Mutations in a minibinder against an HK97 gp10 family phage protein

The binder covered a largely hydrophobic surface on an HK97 gp10 family phage protein from Exiguobacterium, formed by several helices and the edge of a strand. All structures and binding changes described here were computed, and none was observed experimentally.

Target sequence: MNGFDEFARDMDRIRGDFDKAIPLIMDAVGAELLAETRKEIVRQQLVDTRDMLNSFSLGNSFNVFEKRKNGYEVEAGTTNGYAEFVNDGHWTAGRKSFVEPTHFFDFAVAVSEQYMSVGIQKKIDALVKRRLGG

Starting binder sequence: MRIKLVAKPRFIQLPNGITVFHLRLRFIFINDDGSERVRAIHMTIAKNPDGKILIRLDFDDDDEDDEDLFEEILEDIYDDFDDLD

Computed backbone of the complex, before any changes:
Amino acid sequence: MNGFDEFARDMDRIRGDFDKAIPLIMDAVGAELLAETRKEIVRQQLVDTRDMLNSFSLGNSFNVFEKRKNGYEVEAGTTNGYAEFVNDGHWTAGRKSFVEPTHFFDFAVAVSEQYMSVGIQKKIDALVKRRLGG
Amino acid sequence: MRIKLVAKPRFIQLPNGITVFHLRLRFIFINDDGSERVRAIHMTIAKNPDGKILIRLDFDDDDEDDEDLFEEILEDIYDDFDDLD
Repeated sequence: MNGFDEFARDMDRIRGDFDKAIPLIMDAVGAELLAETRKEIVRQQLVDTRDMLNSFSLGNSFNVFEKRKNGYEVEAGTTNGYAEFVNDGHWTAGRKSFVEPTHFFDFAVAVSEQYMSVGIQKKIDALVKRRLGG
Repeated sequence: MRIKLVAKPRFIQLPNGITVFHLRLRFIFINDDGSERVRAIHMTIAKNPDGKILIRLDFDDDDEDDEDLFEEILEDIYDDFDDLD
């Protein structure tokens, strides 16, 4: 009986720690996605898309960075009209040539997935050791 | 062109006093036309009354329903603790 009550309290504490930690991690990963996207745009020398580059900066009118569900949902990206065409490839107007995909955003997403999985694992491991005596 | 990051925690009680915390992390790639592509990561922590802890990380890069994977994770955890008895 006492052991069951202690175990239940430990799990409640872990839930409370996650309620505080997950929103912070989600915010950081969303910001990291935007930063990695800007870095990849520069790395690939997509300089002719300065509007596109700036649209991945917080505060730009085309930037998307929104938090919902008390931080359990984060949306990050851009409403820039070029970005998807540059990422996926497109035909040039009147030129009849195809511009190959850069995948700059796809790369940034992949990096962000790794960052989140590592960060969440570290945080959960630390919480488990602290609350459950590991 | 956007991505939506979604975290969904769940707490589950299994037989024999096993308590499970499960966290599903979704990465939802949203195209300008609104179509979506989804990947997920599942992290699961389970503890039995003896204080034994199991932790696992499972990746889902299909379009398939995450609930099938979740049920498999729970069954595996129950079996793993049952083997320890």

The 85-residue binder paired its first strand with the target's strand and laid its sheet across the helices. Each candidate was compared with the parent sequence, the best design up to that point.

1. The first candidate combined R37->Y and I45->P. Binder R37 had formed a salt bridge with target D106, and I45 had rested on target I124 and V128. The variant seemed, in the model, to bind less strongly than the parent. Tyrosine found no steady partner, while proline kept both contacts. The lost bridge or a proline-strained strand could have been responsible.

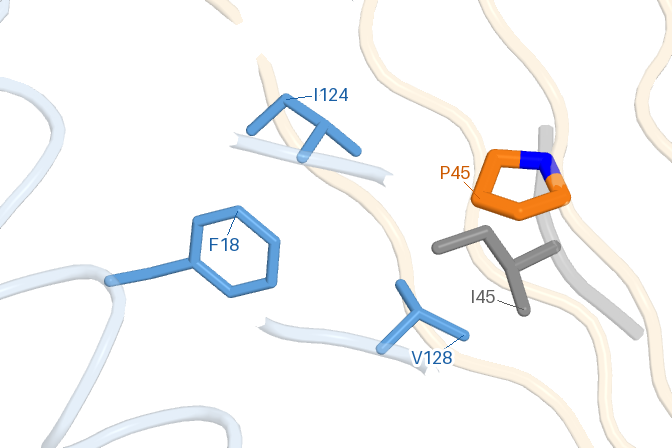
I45->P near target F18, I124 and V128, with the old side chain gray, the new one orange and target residues blue. In every panel, a dashed line is a polar contact in that particular model; the description keeps to bonds found in a majority of the models.

2. V6->P replaced a first-strand residue lying against target E73, and I45->A shortened the side chain on target I124 and V128. With both introduced, predicted binding was far looser. Proline still touched E73, but alanine reached only V128, and binder A7 lost target M26. Distortion of the paired strand plausibly compounded the thinner packing.

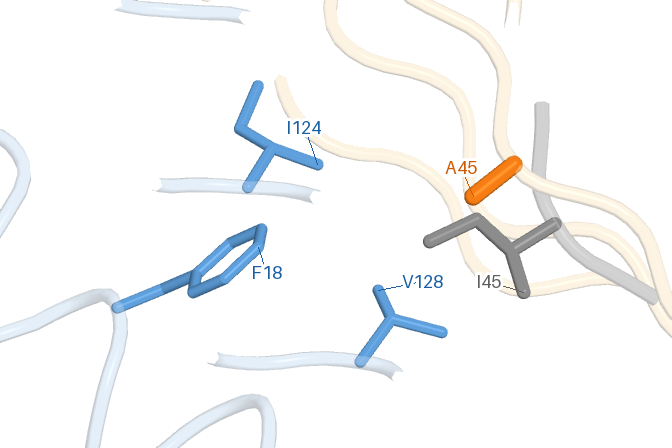
I45->A near target F18, I124 and V128.

3. F27->R altered the contact with target E113 and M116, and I45->V that with I124 and V128. Once these were introduced, the binder was predicted to be neither tighter nor weaker. Arginine left M116 but formed a salt bridge with E113, perhaps compensating. Valine retained I124 and, like isoleucine, suits a strand.

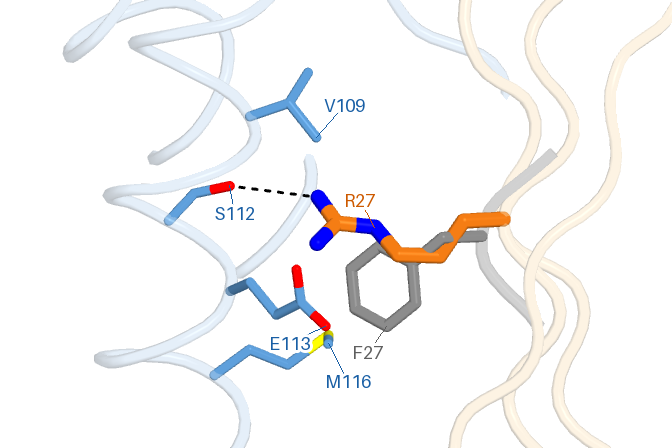
F27->R near target V109, S112, E113 and M116.

4. L23->T changed a residue resting on target I22, and D32->N one whose backbone hydrogen-bonded to target E84 despite their like charges. This candidate was a far weaker predicted hit than the parent. Asparagine hydrogen-bonded to E84, while threonine shifted to target F18. A small polar residue probably served this hydrophobic patch poorly.

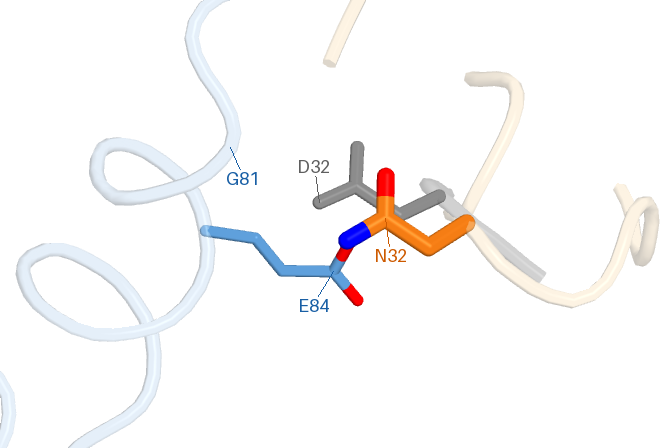
D32->N near target G81 and E84.

5. L5->F, R39->A and M43->K came together. Binder L5 had touched target M26 and V29, R39 had paired with E113, and M43 had covered I120 and I124. The modelled variant appeared to bind about as strongly as the parent. Phenylalanine reached target V29, L33 and M116, lysine moved to Q121, and alanine had no steady contact. The added packing may have offset the lost salt bridge.

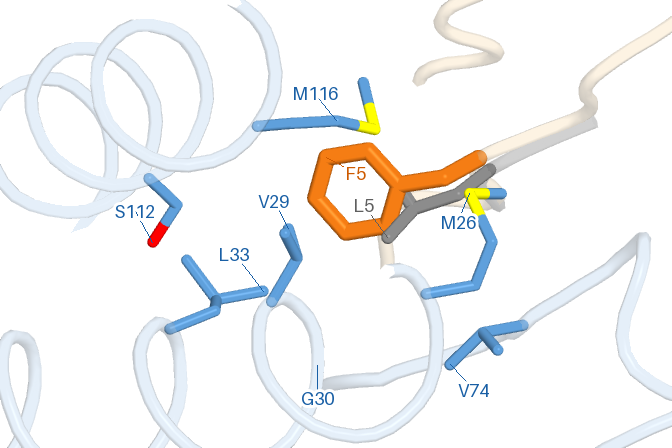
L5->F near target M26, V29, L33 and M116.

6. F11->L, L23->F and M43->Y replaced residues touching target R15, I22, and the I120/I124 pair, respectively. Predicted binding held steady. Leucine moved to target M11, phenylalanine added I120 and I124, and tyrosine hydrogen-bonded to the S117 backbone. The region apparently accommodated aromatic rings, although binder L57 lost target Q121.

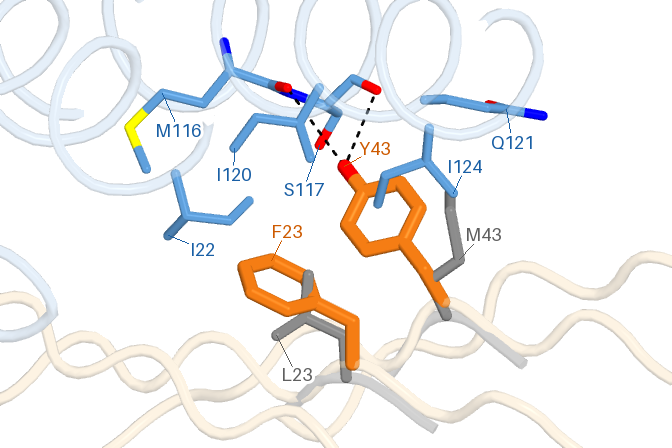
M43->Y and L23->F near target I22, S117, I120, Q121 and I124.

7. D32->N, beside target E84, returned with T19->I and I41->T. Binder T19 had touched target F7 and M11, while I41 had grazed E113 and S117. The binder became neither tighter nor weaker in the prediction. Asparagine kept the backbone hydrogen bond to E84 and added another, and the other new residues made only marginal contact. This tolerance pointed to L23->T as the likelier liability in candidate 4.

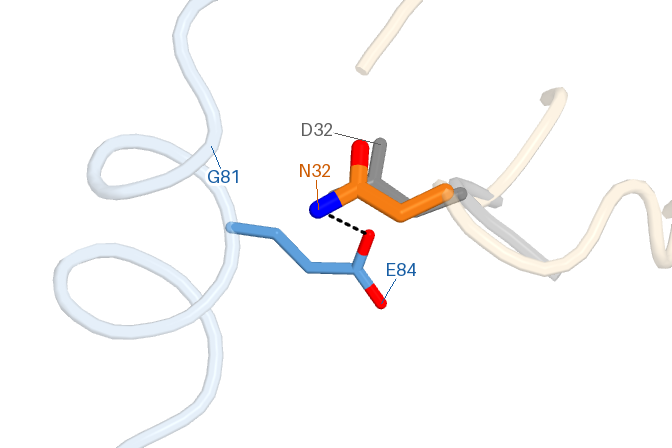
D32->N beside target G81 and E84.

8. I3->Y enlarged a residue nestled against target L33, F105 and V109, and I53->L altered the contact with L132. The result was a weaker predicted hit. Tyrosine kept those neighbours and hydrogen-bonded to target T37, while leucine shifted to V128 and K129. Binder M1 lost target F104 and D32 its backbone hydrogen bond, so the ring may have displaced nearby residues.

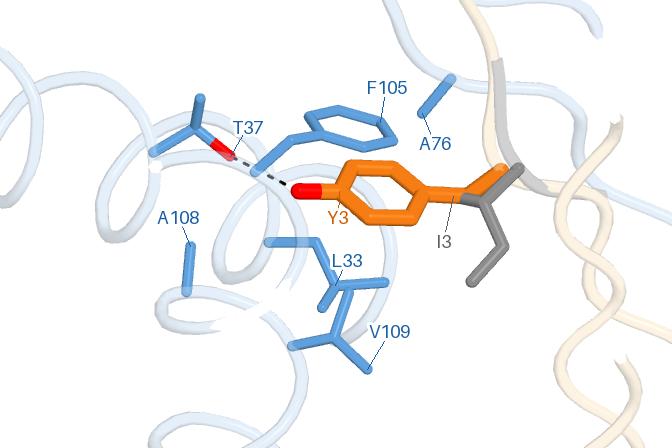
I3->Y near target L33, T37, F105 and V109.

9. V6->K and F27->I changed the residues facing target E73 and the E113/M116 pair, respectively. The variant seemed to bind less strongly in the model. Both kept their partners, but lysine formed no salt bridge. Binder M1, R2 and I3 lost target F104, V64 and V109, respectively, suggesting a less snug first strand.

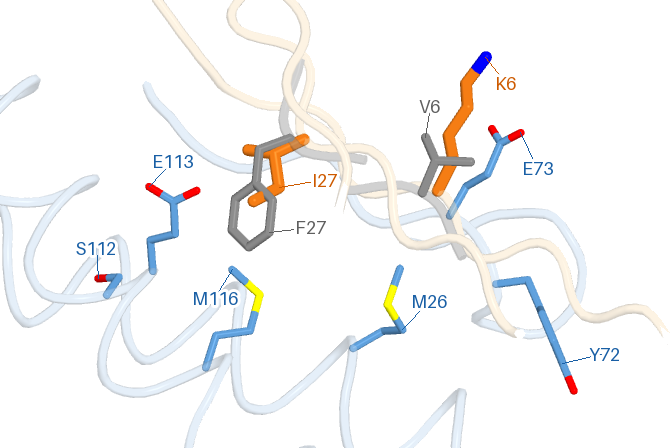
F27->I and V6->K near target E73, E113 and M116.

10. M1->R, F21->M and D32->P were combined. Binder M1 had lain among target A83, E84, N87, F104 and F105, with F21 on F18 and D32 on E84. Predicted binding loosened. Arginine bridged to target D88 and D106 but kept only F105 of those neighbours. Methionine moved to I14, and proline lost the backbone hydrogen bond. The new salt bridges apparently could not repay these losses.

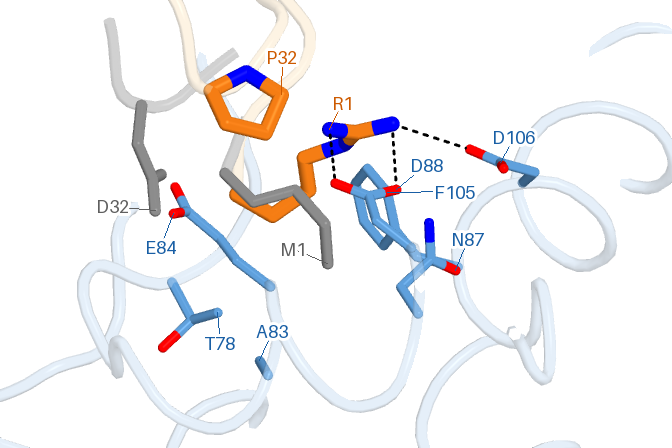
M1->R and D32->P near target E84, D88, F105 and D106.

11. R2->G and K47->E replaced the partners of target E75 and D10 in salt bridges, and L5->N the leucine on target M26 and V29. The binder became weaker in the prediction and adopted a different pose. Glycine and asparagine had no steady contacts, and glutamate only brushed target I14 and F18. Losing charge pairing and hydrophobic anchoring together probably unseated it.

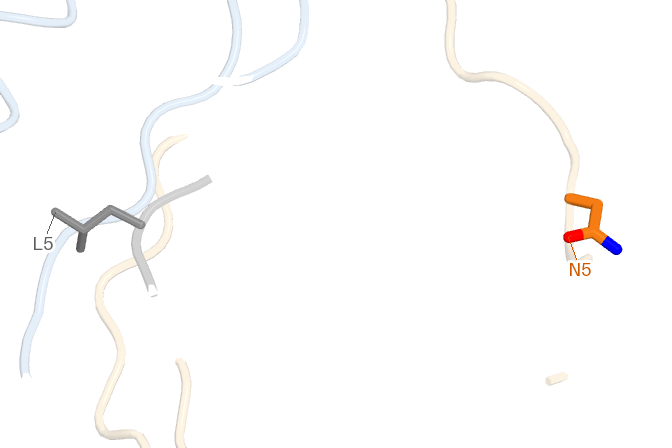
L5->N, with the old binder laid onto the new pose and no target residue close enough to draw.

12. R2->M, F27->M and N48->S came next. Binder R2 had engaged target V64 and E75, F27 had touched E113 and M116, and N48 had skimmed F7. The candidate was a weaker predicted hit. These contacts persisted except at E75, implicating the salt bridge, although binder L25 also lost target M116.

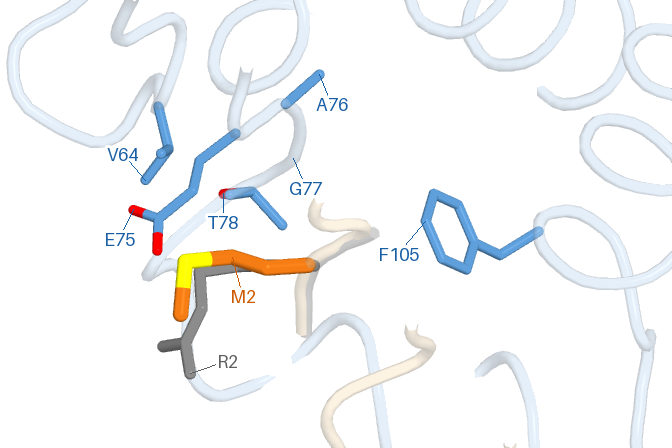
R2->M near target V64 and E75.

13. A7->L, F11->Q and F29->M replaced residues against target M26 and Y72, R15, and V109, respectively. The modelled variant appeared to bind less strongly than the parent. Leucine traded M26 for target I22, glutamine hydrogen-bonded to D12, and methionine scarcely reached V109. Crowding at position 7 or the loss of aromatic packing might explain this.

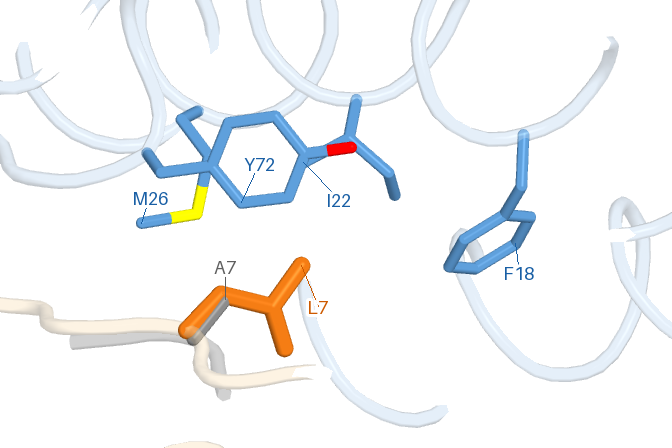
A7->L near target F18, I22, M26 and Y72.

14. K4->P and I30->L changed residues in only slight contact with the target's strand, K4 around R68 and E73 to E75, and I30 at E75. Predicted binding was far looser, and the model could not place the binder reliably. Proline lacks a backbone NH and may have disrupted the first strand, as suspected at position 6.

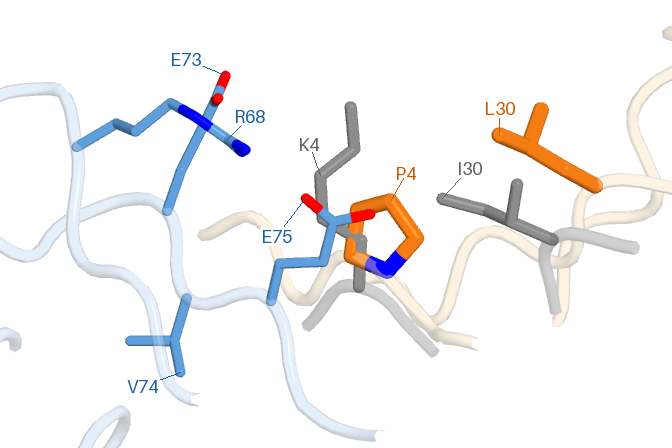
K4->P and I30->L near target R68, E73, V74 and E75.

15. P9->Q, M43->N and L57->Q replaced nonpolar residues touching target Y72, the I120/I124 pair and Q121, respectively. The binder became tighter in the prediction, and this candidate replaced the starting design as parent. Binder Q9 hydrogen-bonded to target D19 and Y72, Q57 did so to S117 and Q121, and N43 kept both isoleucine contacts. The amides probably satisfied polar groups bordering the hydrophobic surface, though their contributions were not separated.

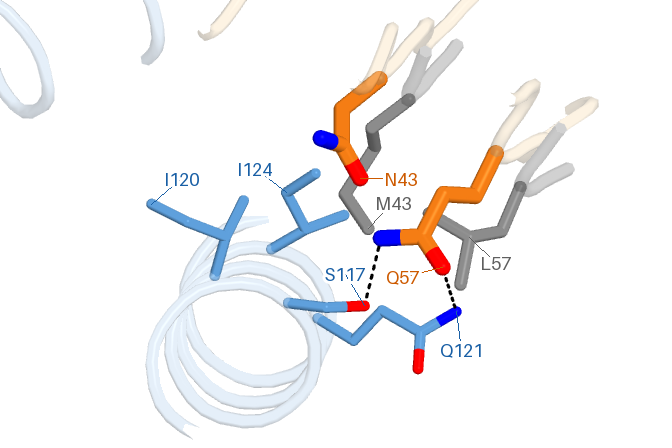
M43->N and L57->Q near target S117, I120, Q121 and I124.

16. F11->L and D60->T were added to the new parent, in which binder F11 touched target M11, D12 and R15, and D60 had no steady partner. This was a stronger predicted hit and was carried forward. Leucine kept M11 and D12, while threonine remained unengaged. Nearby, binder Q57 gained a hydrogen bond to the target S117 backbone, and F59 settled against S117. F11->L had brought no net gain in candidate 6, so the benefit may have depended on context or on D60->T.

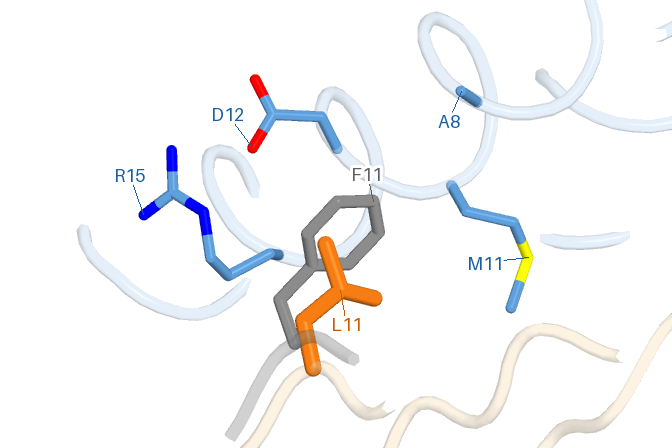
F11->L near target A8, M11, D12 and R15.

Candidate 16 was the best design overall. It carried P9->Q, F11->L, M43->N, L57->Q and D60->T, and was predicted to bind far better than the starting design, with a confidently modelled interface.

Final binder sequence: MRIKLVAKQRLIQLPNGITVFHLRLRFIFINDDGSERVRAIHNTIAKNPDGKILIRQDFTDDDEDDEDLFEEILEDIYDDFDDLD

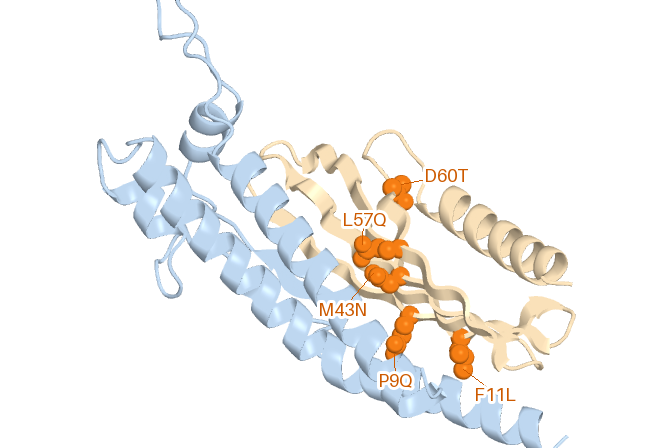
The final complex, with the target pale blue, the binder pale orange and side chains differing from the start shown as orange spheres.

Since mutations were never tested singly, the preferences of individual positions remained inferences. The predictions favored a regular first strand, with binder I3, L5 and A7 hydrogen-bonded to the backbone of target A76, V74 and Y72. They also favored hydrophobic side chains across the helices: binder M1 and I3 at target F105, L5 at V29, F21 and L23 at F18 and I22, F29 at V109, and isoleucine or valine at position 45 against I124. At the margins, they favored glutamines at binder positions 9 and 57, facing target D19 and S117, and retention of binder R2 opposite target E75. Binder position 43 accepted varied side chains.

The changes to avoid, on these predictions, were prolines at binder positions 4, 6 and 45, small polar residues at 5 and 23, and probably greater bulk at 3 and 7.